A binder for the bromodomain of Saccharomyces cerevisiae Bromodomain-containing factor 1 faced a chemically mixed site, where loops and helices placed methionines, branched aliphatic residues and aromatic rings beside charged side chains and backbone amides. The problem was to cover the nonpolar surface without stranding the polar groups among it. All structures and binding effects below were model predictions, and experiments might show otherwise.

Target sequence: KRLQQAMKFCQSVLKELMAKKHASYNYPFLEPVDPVSMNLPTYFDYVKEPMDLGTIAKKLNDWQYQTMEDFERDVRLVFKNCYTFNPDGTIVNMMGHRLEEVFNSKWADR

Starting 76-residue minibinder: MEYYTKKEQAKEVVKAALEKKDEDKYRKARKKFAYLVNNGEVEILEKLAEKLSDEQKEILEEFIEDFFEAVAEILE

Co-folded model of the target and the binder:
Amino acid sequence: KRLQQAMKFCQSVLKELMAKKHASYNYPFLEPVDPVSMNLPTYFDYVKEPMDLGTIAKKLNDWQYQTMEDFERDVRLVFKNCYTFNPDGTIVNMMGHRLEEVFNSKWADR
Amino acid sequence: MEYYTKKEQAKEVVKAALEKKDEDKYRKARKKFAYLVNNGEVEILEKLAEKLSDEQKEILEEFIEDFFEAVAEILE
């Protein structure tokens, strides 16, 4: 009962992050980074635990999160990986920060 | 495992931008373009654009303009 409410809230947060109204800055994060096709040969040197919003959606649907904090950890990991690979001042880094602002705003309502 | 070259990546961006009705391909093209810009490699697209028809150039220019408009909004 309480877990179902918590996971429904996580679903609403994820839905917001993937929504078309954030399409200007959410698109780098909607599916896994593919270093081969994107010519990023050093990506896995920097990012040891890849994560993306599509994978989080799958994990949420498959009940792989035991707590809201487990969900939050994966969402924060998306942004941490972004900042680890993309230095401050680069476009993808800025998109990550903008989307994390959306997450912080929604997450405050938990 | 054989990584795409910068030229191959740029060609995929151009191809996907020209198929703009396919939202999924267009969105993935924007992601690839963002990483090209991150790496300072936009010149390759400019060279590829020189070989396009005027109609194709206009479509690609719209793609690029949409991208940088979005970047400008983020910087506000």
């Amino acid at each position: 009962k309480r877990l179902q409410q918590a996971m429904k809230f996580c679903q609403s947060v994820l839905k917001e992050l993937m929504a078309k109204k954030h399409a200007s800055y959410n698109y780098p994060f909607l599916e896994p980074v593919d270093p081969v096709s994107m010519n990023l040969p050093t990506y896995f040197d920097y990012v040891k635990e890849p994560m993306d919003l599509g994978t989080i959606a799958k994990k949420l649907n498959d009940w792989q999160y035991q707590t809201m904090e487990d969900f939050e950890r994966d969402v924060r990991l998306v942004f941490k990986n972004c900042y680890t690979f993309n230095p401050d001042g680069t476009i993808v880094n800025m998109m990550g920060h903008r989307l994390e602002e959306v997450f912080n705003s929604k997450w405050a309502d938990r | 495992m054989e990584y795409y070259t910068k030229k191959e990546q740029a060609k995929e961006v151009v191809k996907a931008a020209l198929e703009k009705k396919d939202e999924d391909k267009y969105r993935k093209a924007r992601k690839k373009f963002a990483y090209l810009v991150n790496n300072g490699e936009v010149e390759i697209l400019e060279k590829l654009a020189e070989k396009l028809s005027d109609e194709q150039k206009e479509i690609l220019e719209e793609f690029i303009e949409d991208f940088f408009e979005a970047v400008a909004e983020i910087l506000e």

Each trial was compared with the baseline, the best design up to that point. Replacements always refer to the binder.

## Trial 1: position 38

N38→D, in helix 2, was predicted to boost binding greatly. The asparagine had hydrogen-bonded to the side chain of target N86 and the backbone of target I91 and V92. Aspartate gave up the N86 bond, kept the backbone bonds and lay against target T90 and I91. Because I91 and V92 begin a helix, where backbone NH groups lack partners, a negatively charged acceptor plausibly made the better cap. D38 entered the baseline.

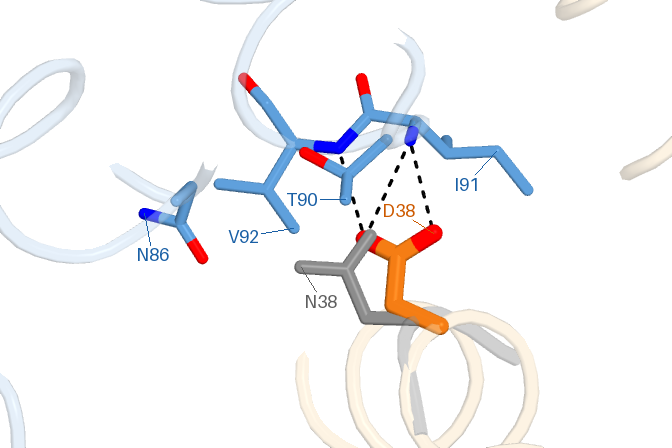
N38→D with target N86, T90, I91 and V92; close-ups show the old side chain in gray, the new one in orange and target residues in blue. In every panel, a dashed line is a polar contact in that particular model; the text counts only contacts that most of the models share.

## Trial 2: position 35

Y35→L, also in helix 2, came out far behind in the prediction. The tyrosine had reached target M38, L40, F85 and V92, whereas leucine met only L40. Binder K31 also lost its salt bridge to target E31. Although hydrophobic, leucine apparently lacked the length and breadth to fill this nonpolar pocket. Y35 stayed.

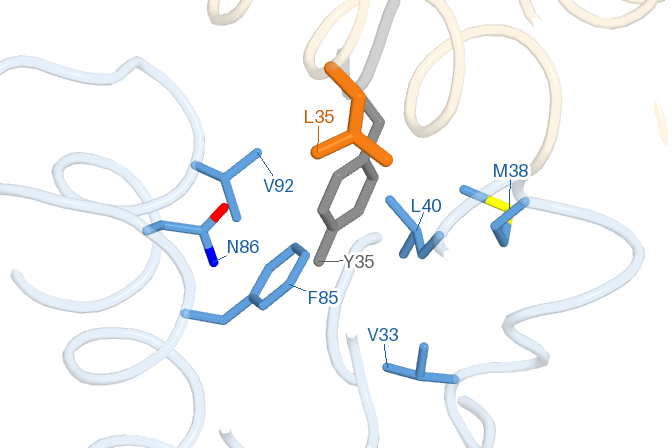
Y35→L with target V33, M38, L40, F85, N86 and V92.

## Trial 3: position 3

Y3→Q, in the N-terminal loop, was predicted to diminish binding. The ring had rested against target P35, V36 and P41, while glutamine found no lasting contact. The backbone hydrogen bond between binder Y4 and target V36 disappeared too, suggesting that the ring had held the loop against this nonpolar patch. Tyrosine was retained.

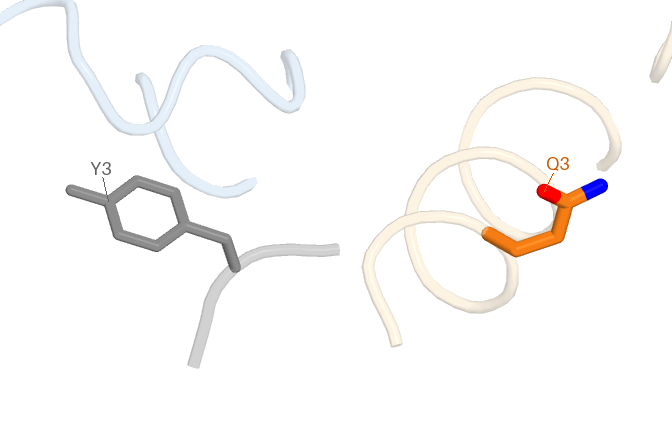
Y3→Q, with the old binder overlaid on the new pose and no target residue near enough to draw.

## Trial 4: position 34

A34→W was predicted to destabilize the complex severely. The alanine, in helix 2, had only grazed target V92, and with tryptophan the binder could not be placed reliably. The sparse contact probably reflected a tight space with no room for an indole ring. Alanine remained.

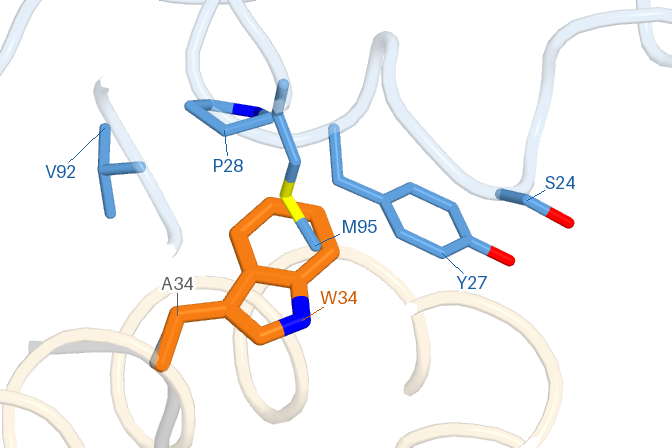
A34→W with target S24, Y27, P28, V92 and M95.

## Trial 5: position 31

With K31→P, predicted binding diminished sharply. This helix 2 lysine had lain along target Y27, P28 and M38, hydrogen-bonded to the backbone of P28 and E31, and formed a salt bridge with E31. Proline kept only the Y27 contact, and a new salt bridge from binder K28 to target E31 did not compensate. Proline lacks the ammonium group and may also have distorted the helix, so K31 was kept.

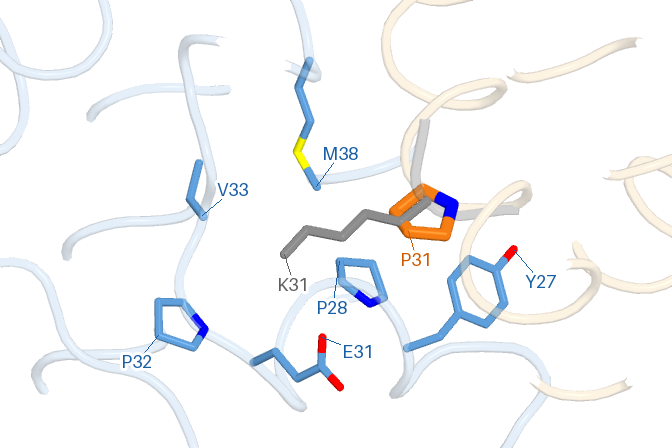
K31→P with target Y27, P28, E31, P32, V33 and M38.

## Trial 6: position 6

K6→R, in helix 1, left predicted binding essentially unchanged. Lysine had leaned against target N39, and arginine hydrogen-bonded to that residue's backbone instead. The new bond may have been worth little more than the bonds to water that it displaced. The baseline kept K6.

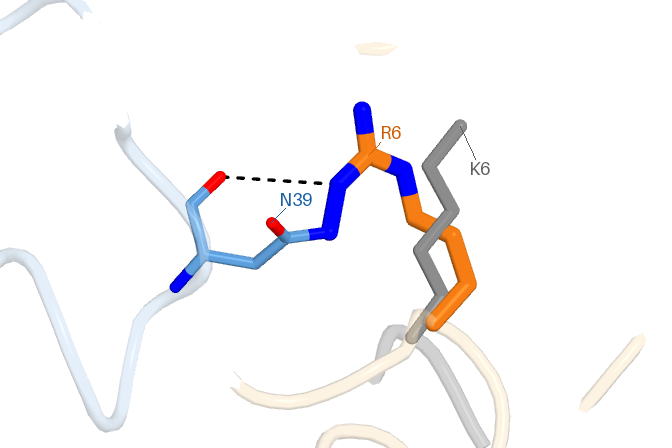
K6→R with target N39.

## Trial 7: position 38

D38→S came out behind in the prediction. Serine still hydrogen-bonded to the backbone of target I91 and V92, but no longer fitted against T90 and I91. A small neutral hydroxyl seemed a poorer cap than the carboxylate, even with new bonds elsewhere from binder E73 to target S24 and R98. D38 stayed.

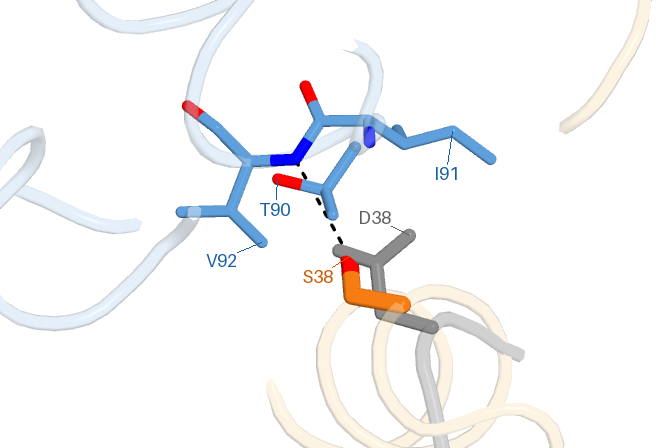
D38→S with target T90, I91 and V92.

## Trial 8: position 27

The charge reversal R27→E, in helix 2, was predicted to destabilize the complex. Arginine had covered target Y27 and L30 and formed a salt bridge with target E31. Glutamate retained only the Y27 contact, and its negative charge presumably sat poorly near E31. Arginine was retained.

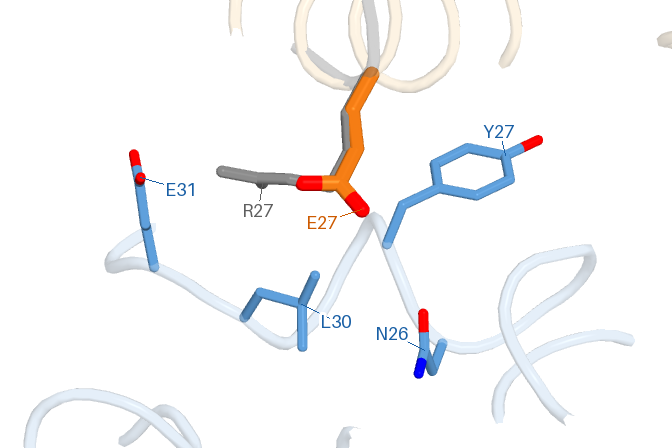
R27→E with target N26, Y27, L30 and E31.

## Trial 9: position 2

E2→Q made no appreciable difference to the prediction. Both side chains, in the N-terminal loop, merely brushed target V36, so the charge appeared to matter little here. The replacement was not adopted.

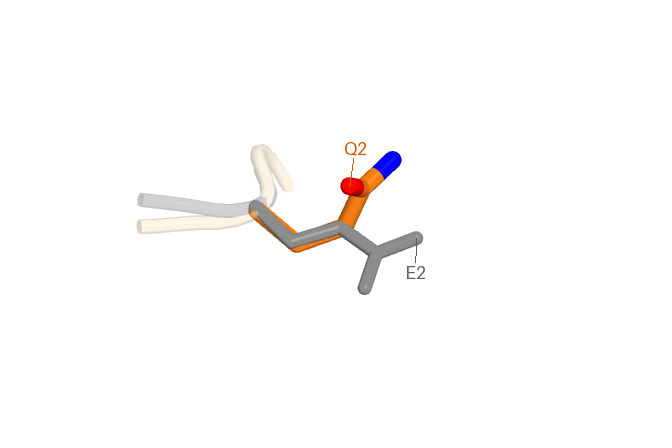
E2→Q, with no target residue near enough to draw.

## Trial 10: positions 9, 31 and 38

Together, Q9→R, K31→L and D38→S were predicted to diminish binding greatly. In helix 1, arginine exchanged the glutamine's hydrogen bond and packing with target M38 for contact with target N39. Leucine preserved the lysine's nonpolar contacts but lost its backbone hydrogen bonds and its salt bridge to target E31. Serine touched only target T90, and the binder's N-terminal loop loosened. D38→S had been unfavorable alone, but the shares of the other replacements could not be separated. None was kept.

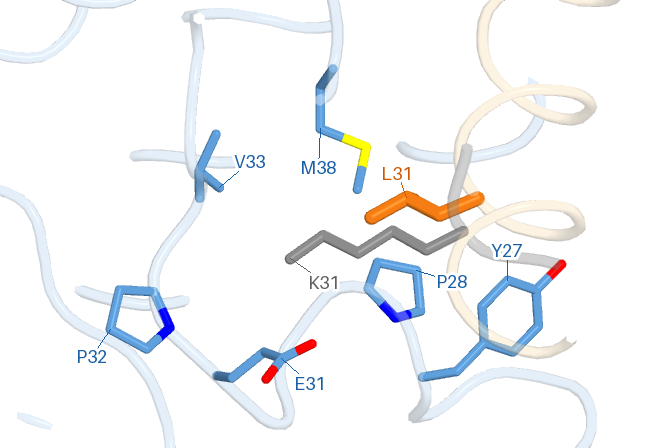
K31→L with target Y27, P28, E31, P32, V33 and M38.

## Trial 11: position 38

D38→H fell far behind in the prediction. Aspartate had bonded to the backbone of target I91 and V92, whereas the histidine variant yielded no trustworthy binding arrangement. The imidazole, bulkier and without a negative charge, probably could not serve as the cap. Aspartate remained.

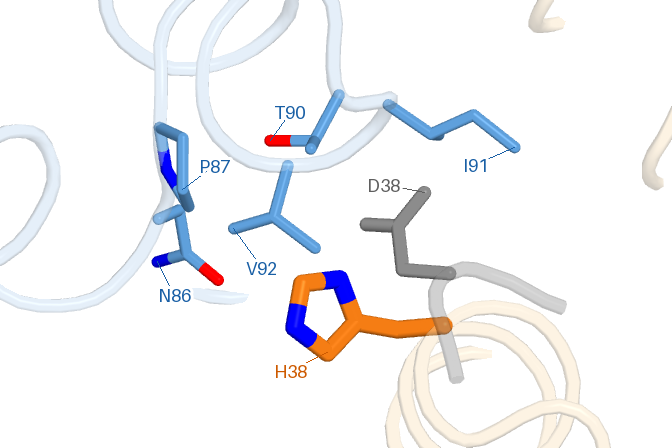
D38→H with target N86, P87, T90, I91 and V92.

## Trial 12: position 73

After E73→Q, in helix 4, the predicted stability of the complex was about the same. Either side chain made only glancing contact with target R98, so removing the acid apparently broke no useful ion pair. The baseline kept E73.

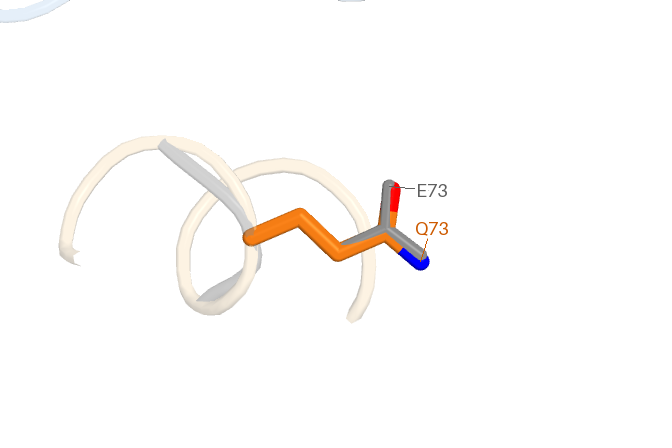
E73→Q, with no target residue near enough to draw.

## Trial 13: position 74

I74→V, in helix 4, was predicted to stabilize the complex. Valine kept the isoleucine's contacts with target Y25, M95 and R98 but lost that with M94. Elsewhere, binder Y3 gained contact with target L40, and binder K31 with target V33. The shorter side chain may have let the binder settle more snugly, although the local contacts alone did not explain the gain. V74 was carried forward.

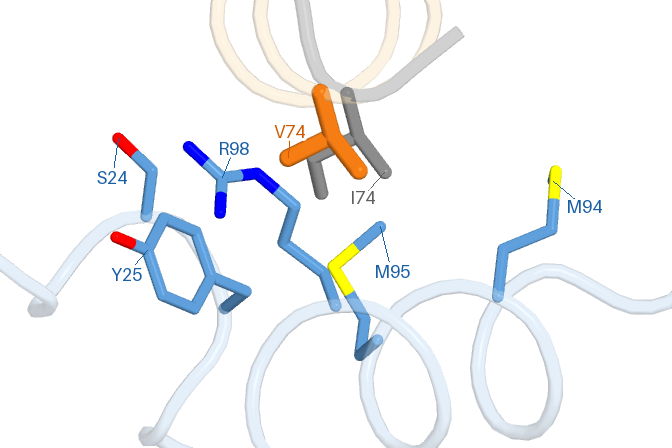
I74→V with target S24, Y25, M94, M95 and R98.

## Trial 14: positions 4, 38 and 74

The combination of Y4→L, D38→S and V74→I was predicted to destabilize the complex markedly. Leucine preserved the tyrosine's backbone bond to target V36 and its contact with S37. Serine bonded only to the backbone of target V92, isoleucine regained target M94, and the salt bridge between binder E23 and target K20 was lost. Serine and isoleucine had each been the poorer option in single comparisons, so the loss could not be pinned on Y4→L. The baseline stood.

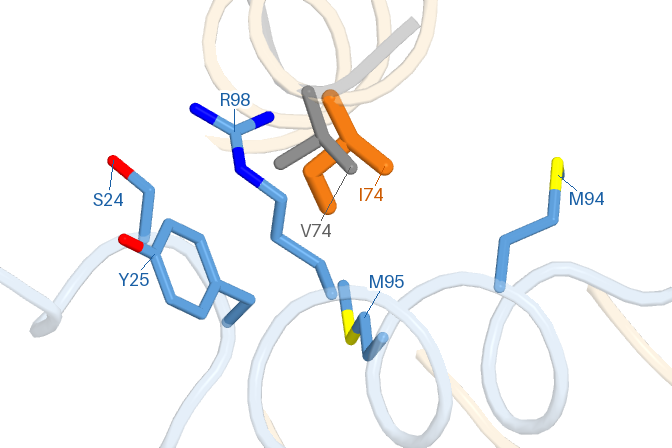
V74→I with target S24, Y25, M94, M95 and R98.

## Trial 15: position 38

For D38→L, a large drop in binding was predicted. Leucine touched target T90 but could not hydrogen-bond to the backbone of I91 and V92. Since it resembles aspartate in branching, the result pointed to a need for polar acceptors as well as a suitable shape. D38 was retained.

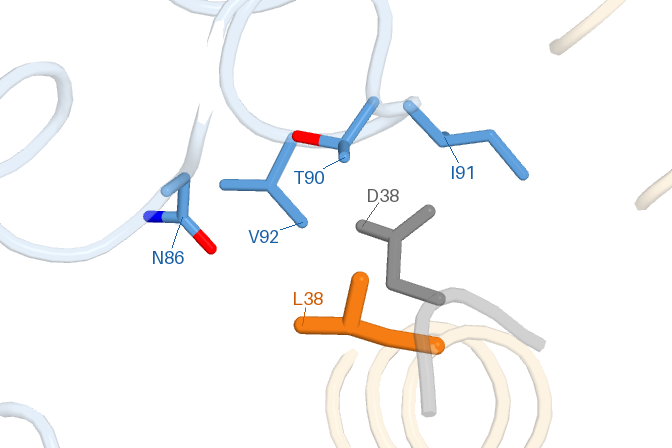
D38→L with target N86, T90, I91 and V92.

## Trial 16: positions 16, 21 and 39

A16→G, K21→G and N39→R jointly came out ahead in the prediction. Position 16, in helix 1, and position 21, in a loop, had no persistent target contact before or after. In helix 2, the asparagine had skimmed target L40, and arginine extended this light contact to target M38 and N39. Such small changes did not explain the gain, and no replacement could be credited individually. All three joined the baseline.

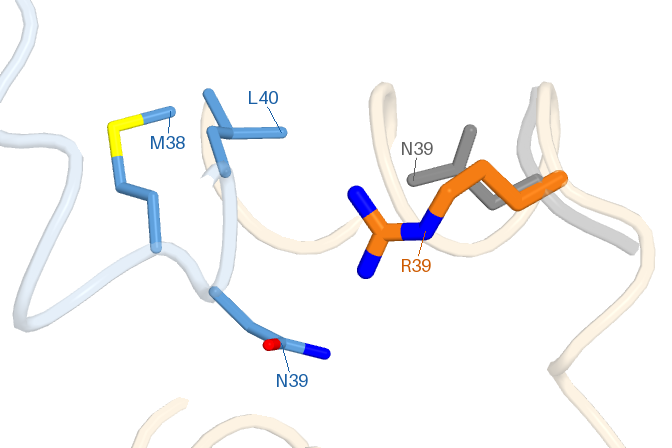
N39→R with target M38, N39 and L40.

## Trial 17: position 9

Q9→V was predicted to boost binding. Valine gave up the glutamine's hydrogen bond to the backbone of target M38 but nestled against both M38 and N39, while the backbone of binder Y4 gained a bond to target N39. A compact side chain may have allowed this target segment to approach more closely. V9 was adopted.

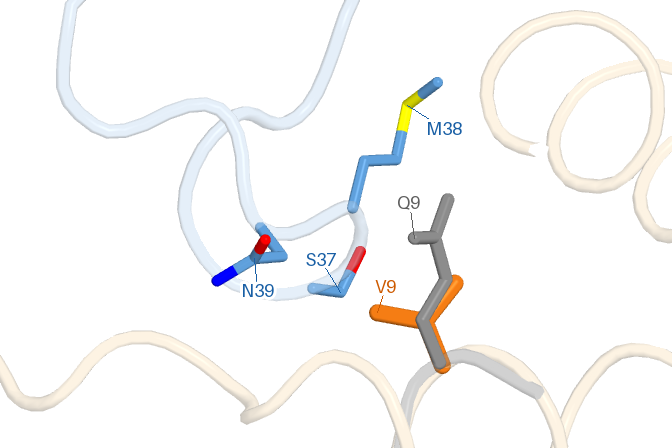
Q9→V with target S37, M38 and N39.

## Trial 18: positions 3, 4 and 9

Y3→R, Y4→F and V9→L, made together, came out far behind in the prediction. Arginine lost the tyrosine's hold on target P35, V36, L40 and P41. Phenylalanine still met target S37, but the backbone bonds to V36 and N39 were gone, and leucine touched only target M38. The loss of the Y3 ring echoed trial 3, although no replacement was isolated here. All were discarded.

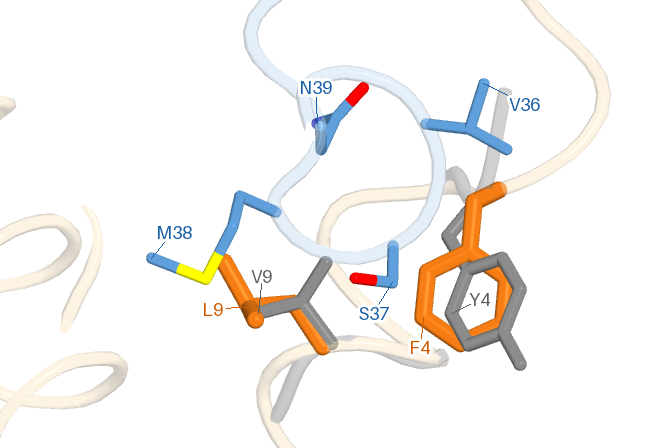
Y4→F and V9→L with target V36, S37, M38 and N39.

## Trial 19: position 32

K32→R, in helix 2, was predicted to have little effect on binding. Both residues lay at the fringe of target S37 and M38, where the guanidinium group apparently found nothing extra to engage. Lysine was kept.

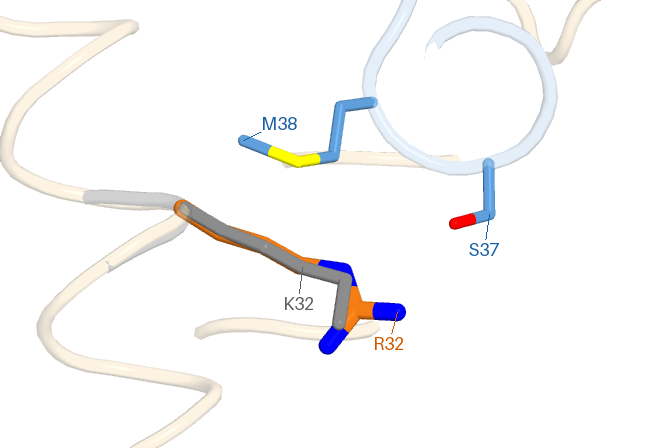
K32→R with target S37 and M38.

## The resulting design and the site's preferences

The best design, from trial 17, carried Q9→V, A16→G, K21→G, N38→D, N39→R and I74→V. It came out far ahead of the starting design in the prediction, with a confidently modelled interface in which binder R39 now hydrogen-bonded to target M38 and N39.

Final sequence: MEYYTKKEVAKEVVKGALEKGDEDKYRKARKKFAYLVDRGEVEILEKLAEKLSDEQKEILEEFIEDFFEAVAEVLE

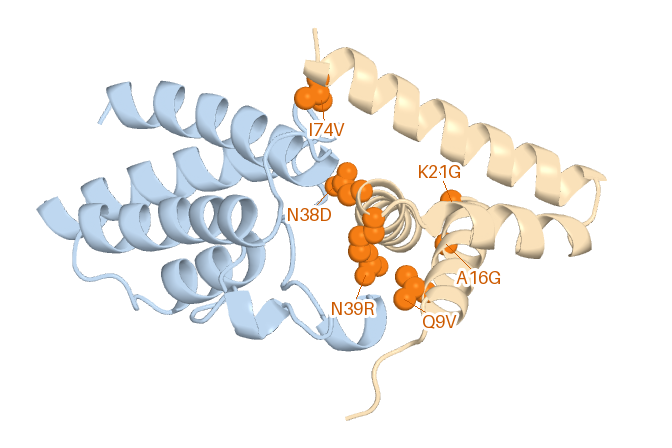
The whole final complex, with the target in pale blue, the binder in pale orange and side chains differing from the start as orange spheres.

The predictions favored an interface centered on binder helix 2. Position 38 called for a compact, negatively charged acceptor facing the backbone of target I91 and V92, with aspartate preferred to asparagine, serine, histidine and leucine. Position 35 favored a large aromatic residue among target M38, L40, F85 and V92. Long basic side chains at 27 and 31 suited target E31 and the surrounding loop.

On the flanks, the predictions favored tyrosine at binder position 3 over target P35, V36 and P41, and the small hydrophobic valine at both 9, beside target M38, and 74, beside target Y25 and M95. Conservative replacements at 2, 6, 32 and 73 made little difference. The changes to avoid, by these predictions, were great bulk at 34, proline at 31, an acid at 27, loss of the ring at 3 or 35, and loss of the carboxylate at 38.